The surface we are covering is a largely helical face of the flagellar protein FliT from Comamonadaceae. It offers a long hydrophobic strip with charged side chains along its edges, and an 83-residue minibinder lays two helices against it.

The target: MEFLVAAALERYQASWDQLIDSWFDRERFRTVNAELDEIRKLAAALPQLSVDMVEVIMRHAQLLHALVRTAGSRHAAQVIALRDKHLTAINAIRGKCTRLLAASH

The starting binder: DEDEKELRKLKKKIFKKFRKAIKKLNPLYKIVEKFFDLIENGGDDDDEEEEKVFPPLLEIFDPIIKILKKLYKLKMQYAKKNS

The predicted pose of the binder on its target:
Amino acid sequence: MEFLVAAALERYQASWDQLIDSWFDRERFRTVNAELDEIRKLAAALPQLSVDMVEVIMRHAQLLHALVRTAGSRHAAQVIALRDKHLTAINAIRGKCTRLLAASH
Amino acid sequence: DEDEKELRKLKKKIFKKFRKAIKKLNPLYKIVEKFFDLIENGGDDDDEEEEKVFPPLLEIFDPIIKILKKLYKLKMQYAKKNS
């Protein structure tokens, strides 16, 4: 289960990078939403991740809102700050997945 | 033990508030869809609608952020106590 969550987060992060670094469009927006929903369903089996999932979802929503307010500007200070907080939340789950896999041999 | 009980209480508060806040994700997604509709239509006619449609979303999450800050402080205190 932890491996599946980590793999889904990797796809999710790559899709977010495309949404911000390529261009902010409807299809990429829908892709990151679908991938977040997949991660949320997978992570539901791992209560250790529950607070981290709240943070990922919160930063996902905040970042989408900031992109709308700045018309997709990846250089706006609020987008940069929220992108950093969002990535930090993703990496926190990755780190926990790695530690849980190491403990679960 | 008292720190662990407080952590559990804060987790419960976070999830209770998050369940209410997560119901507002669908309105947020509608706001983003409307933003794309505005871009396709040139965007000039929609300044007033944009203001009405984009409430301060961070206020929806402000109570959760406050509780998360308390949770992280307690986790740091608990780690130091047990290190």

Nothing here has been assayed: every structure and every effect on binding is a model's prediction. Each mutant is built on, and compared with, the best design so far, which we call the template.

## Mutant 1: E50V

We begin with E50V, at a binder loop glutamate that makes no steady contact with the target. In silico, affinity declines relative to the template. The model cannot place this mutant with confidence, and the contacts offer no explanation.

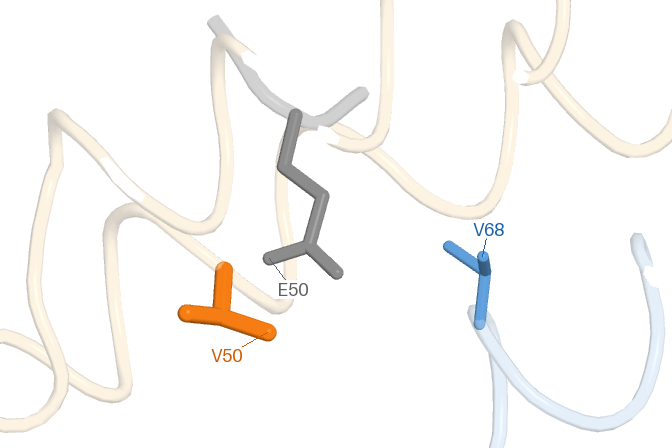
E50V overlaid on the template's pose near target V68, with the old side chain gray, the new one orange and target residues blue. These views use one predicted model apiece and draw its polar contacts as dashes; the text follows the consensus of the predictions, so the two can differ.

## Mutant 2: F35P

F35P replaces a ring in the binder's first helix that rests on target F24, V68 and A71. The predicted interaction suffers. No reliable pose emerges; proline probably both gives up that packing and disturbs the helix.

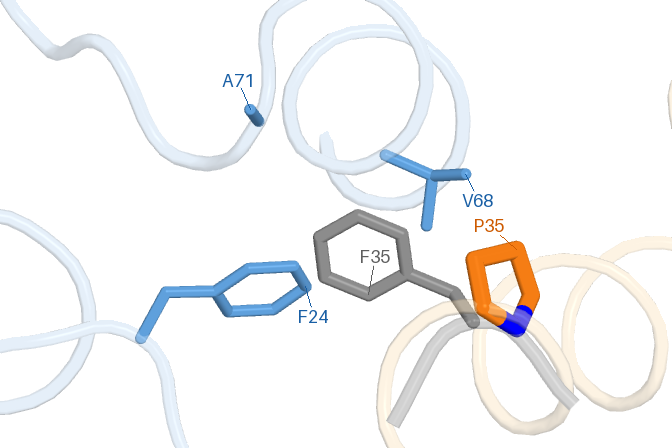
F35P overlaid on the template's pose, with target F24, V68 and A71.

## Mutant 3: L25F

L25F enlarges a first-helix leucine that only grazes target I57 and A61. Judged against the template, the modelled hold is looser. The pose becomes uncertain, perhaps because a rigid ring fits this space poorly.

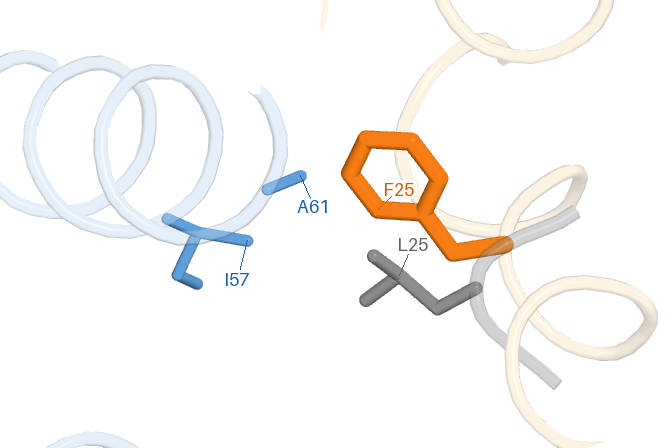
L25F overlaid on the template's pose, beside target I57 and A61.

## Mutant 4: F35V

F35V returns to the binder ring lying against target F24, V68 and A71. After this replacement, predicted affinity is lower. Again there is no trustworthy pose. Valine and proline are both much smaller than phenylalanine, suggesting that this patch needs a large hydrophobic side chain.

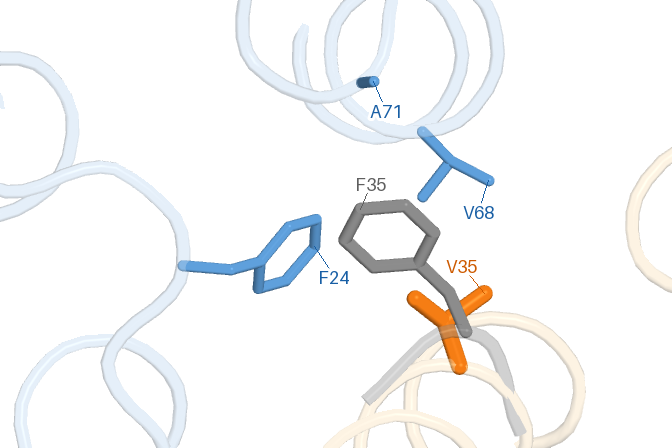
F35V with target F24, V68 and A71.

## Mutant 5: F36L

Next door, F36L changes a binder ring that contacts target F24, D25, R26 and F29. In silico, affinity falls below the template's. The model is unsure how the mutant sits. Leucine is still hydrophobic, but may lack the broad, flat face that suits these aromatic neighbors.

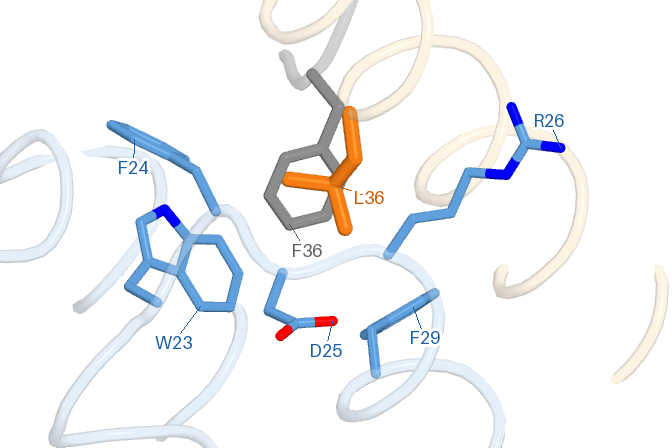
F36L with target W23, F24, D25, R26 and F29.

## Mutant 6: Y29F

Y29F removes the hydroxyl from a first-helix tyrosine nestled against target F29, N33 and L64. The computed interaction weakens. No dependable pose is found. Since the ring remains, we can infer that the hydroxyl matters, possibly through polar neighbors such as target N33.

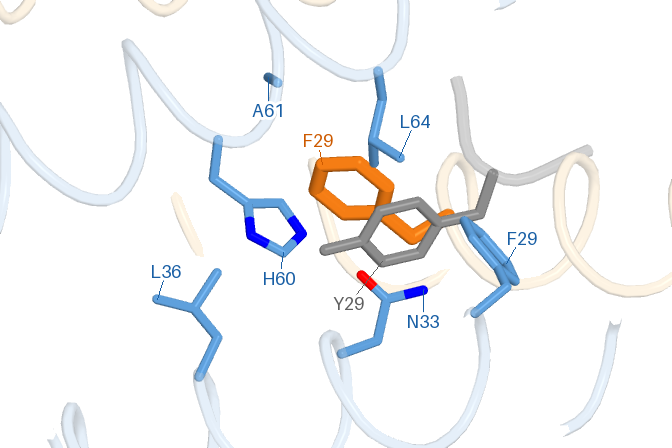
Y29F among target F29, N33, L36, H60, A61 and L64.

## Mutant 7: L58F

In the binder's second helix, L58F replaces a leucine touching target Q62. Against the template, the predicted grip is looser. The placement is unresolved, so crowding by the larger ring is only a guess.

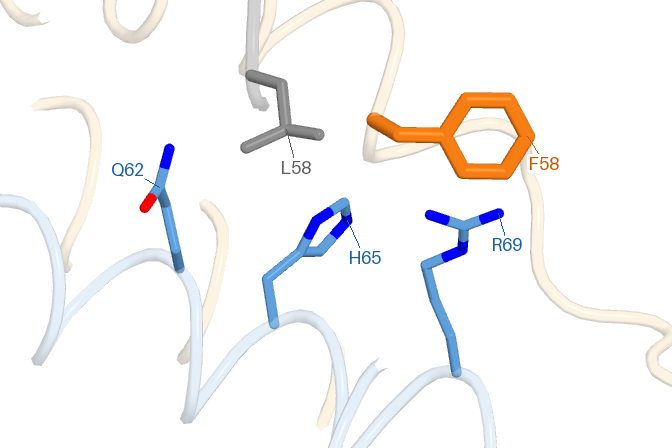
L58F overlaid on the template's pose, with target Q62, H65 and R69.

## Mutant 8: L68K

Further along that helix, L68K puts a positive charge where leucine leans on target M58. After L68K, predicted affinity is far higher, and this becomes our template.

The lysine lies against target V51 and V54 and forms a salt bridge with target E55. It probably suits this spot because its carbon chain covers the valines while its tip reaches the acid.

The pose also shifts. Binder L10, K11 and I14 gain contacts with target P47, A45 and A44, respectively, while binder F15, F18 and Y72 lose theirs with target S50, I57 and E55. The gain may therefore extend beyond one salt bridge.

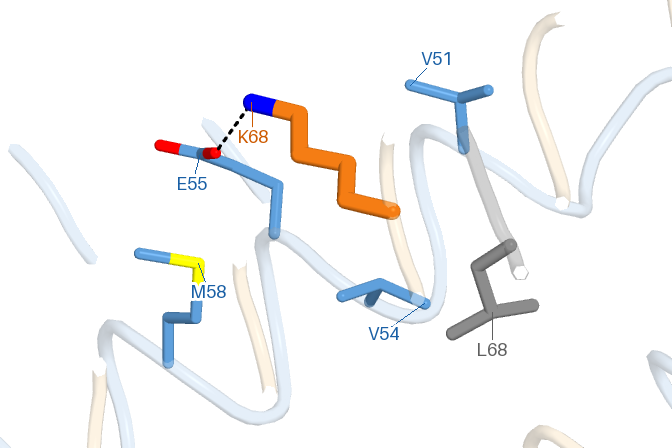
L68K with the old binder overlaid on the new pose, beside target V51, V54, E55 and M58.

## Mutant 9: N26Y

N26Y changes a first-helix asparagine with no lasting target contact. In silico, affinity drops far below the template's. The model finds no convincing pose, and the contacts do not tell us why.

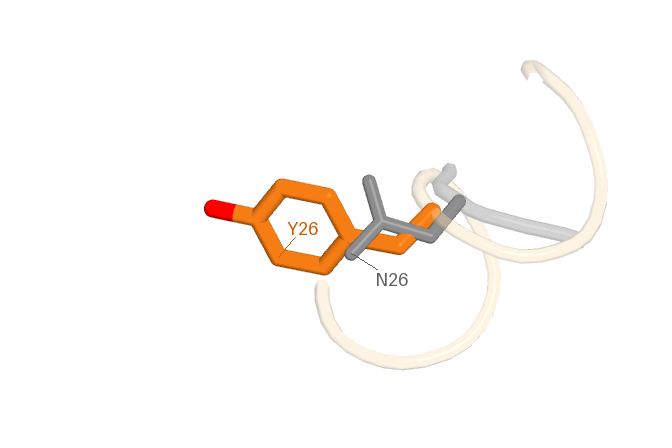
N26Y, with no target residue close enough to draw.

## Mutant 10: L25V

L25V shortens the binder leucine that, in the current template, sits firmly on target I57 and A61. The predicted interaction suffers badly. The pose is again in doubt. With phenylalanine also losing here, on the earlier template, the site seems to favor leucine's particular reach and shape.

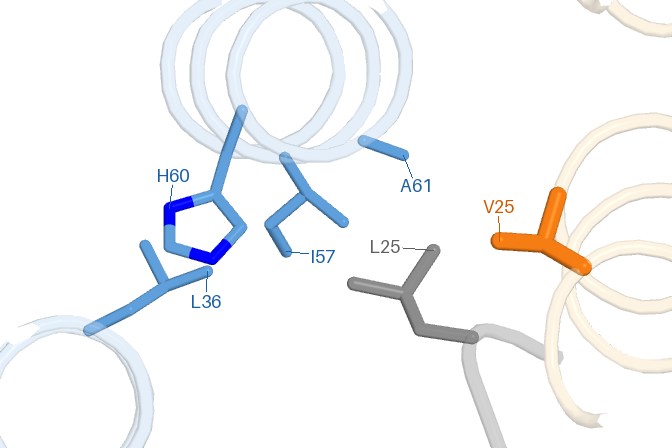
L25V with target L36, I57, H60 and A61.

## Mutant 11: E33L

E33L replaces a first-helix glutamate that forms salt bridges with target R26 and R30 and touches target F29. Judged against the template, the modelled hold is about equally firm, so the template stays.

Leucine loses both bridges but keeps the contact with target F29, and binder L28 picks up target L64. Hydrophobic packing may make up for the missing charge.

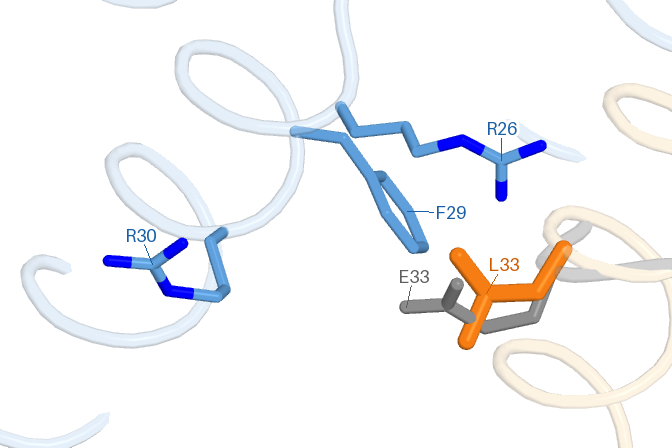
E33L with target R26, F29 and R30.

## Mutant 12: F18D

F18D replaces a first-helix ring surrounded by target R40, A43, A44, S50, M53 and V54. After F18D, computed affinity is lower.

Aspartate keeps only target R40. Binder I22, L28 and K75 gain contacts, but L10 loses target P47, and I14 loses target A44 and S50. A short, charged side chain presumably leaves this largely hydrophobic pocket unfilled.

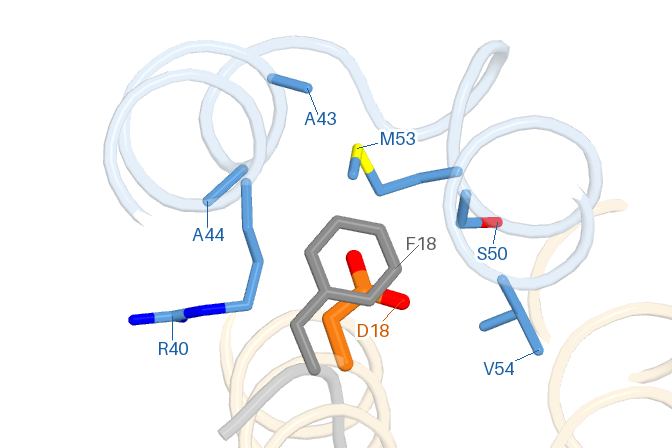
F18D with target R40, A43, A44, S50, M53 and V54.

## Mutant 13: K75E

K75E reverses the charge of a second-helix lysine that sits close to the target's own K96. In silico, affinity improves over the template, and we carry this replacement forward alongside L68K.

The glutamate forms a salt bridge with target K96, touches target Q48 and hydrogen-bonds to the backbone of target V51. Turning repulsion into attraction likely explains the gain, even though binder I14 loses target S50.

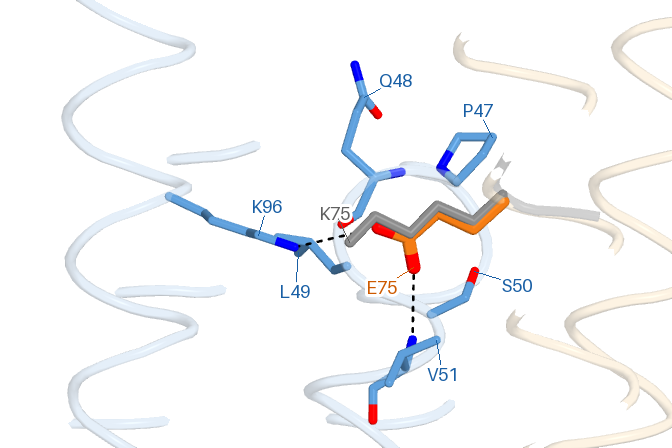
K75E with target P47, Q48, L49, S50, V51 and K96.

## Mutant 14: F18Q

F18Q revisits the binder ring in the pocket between target R40 and V54, this time with a neutral polar residue. The predicted interaction suffers.

Glutamine reaches only target R40 and S50. Binder A21, I22 and E75 add contacts, but L10, K11 and I14 let go of target P47, A45 and A44. Since aspartate and glutamine both lose, the common cause is probably the missing hydrophobic bulk.

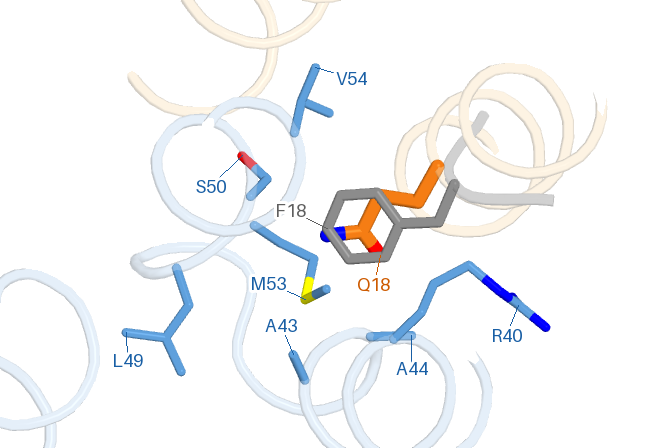
F18Q with target R40, A43, A44, L49, S50, M53 and V54.

## Mutant 15: I22T

One helical turn away, I22T alters a binder isoleucine resting on target L36, R40 and I57. Compared with the template, the expected hold is looser. Threonine retains target R40 and I57 but misses L36, so its smaller, more polar side chain probably covers this patch less well.

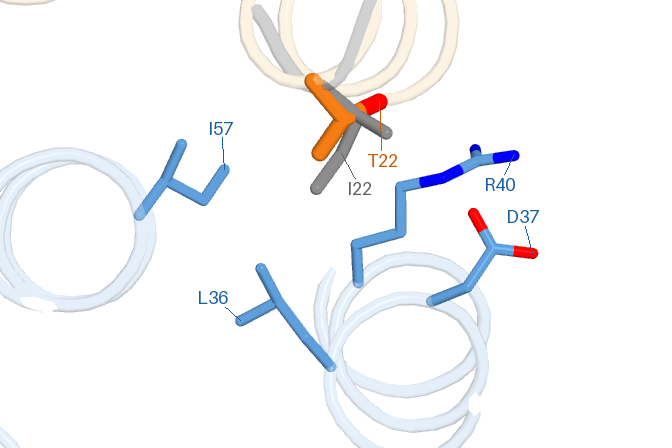
I22T with target L36, D37, R40 and I57.

## Mutant 16: E33Q

E33Q neutralizes the binder glutamate that pairs with target R26 and R30 and lies against target F29. After E33Q, predicted affinity is far lower.

Glutamine only brushes target R26 and F29. Binder F18, A21 and Y29 gain contacts, while L10, K11 and I14 lose theirs with target P47, A45 and A44. Lost charge alone cannot explain this, because leucine is tolerated. More likely, the position needs either salt bridges or good hydrophobic packing, and glutamine supplies neither.

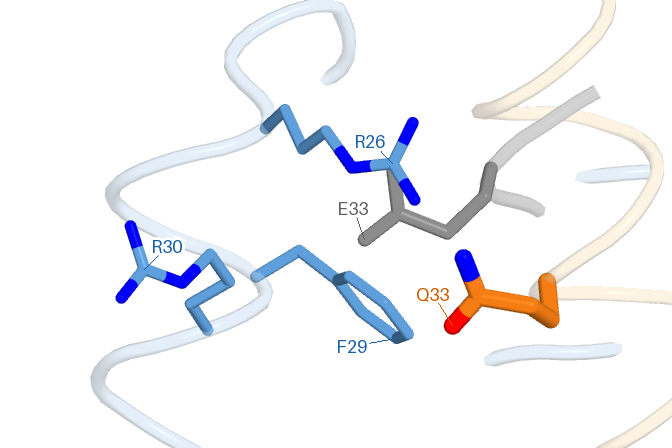
E33Q with target R26, F29 and R30.

## What this target wants

The best design overall is L68K+K75E, predicted to bind far better than the start, with a confidently modelled interface.

Its sequence: DEDEKELRKLKKKIFKKFRKAIKKLNPLYKIVEKFFDLIENGGDDDDEEEEKVFPPLLEIFDPIIKIKKKLYKLEMQYAKKNS

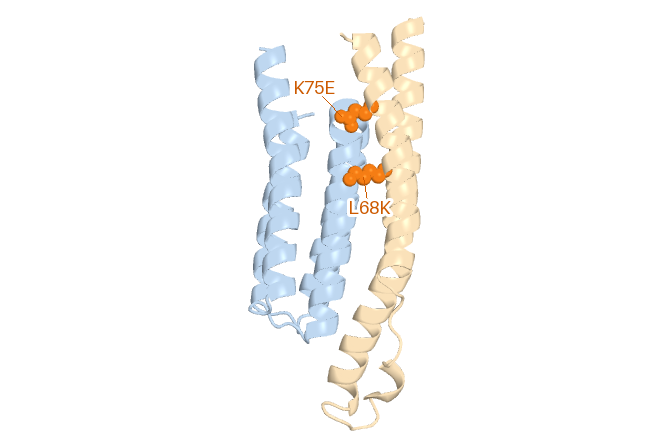
The final complex, with the target pale blue, the binder pale orange and the side chains that differ from the start as orange spheres.

Along the binder's first helix, the predictions favor well-fitted hydrophobic side chains: phenylalanine at 18 in the pocket by target A43, M53 and V54, isoleucine at 22, and leucine at 25 against target I57 and A61. They also favor phenylalanines at 35 and 36 by target F24, and tyrosine at 29, which in the final model hydrogen-bonds to target N33 and H60. Binder position 33 accepts glutamate or leucine.

On the second helix, they favor complementary charges: lysine at 68 facing target E55, and glutamate at 75 facing target K96.

They argue against smaller or polar replacements at the hydrophobic anchors, phenylalanine at binder 25, 29 or 58, glutamine at 33, and a positive charge beside target K96. Even positions without steady contacts deserve caution, as E50V and N26Y both lower predicted affinity.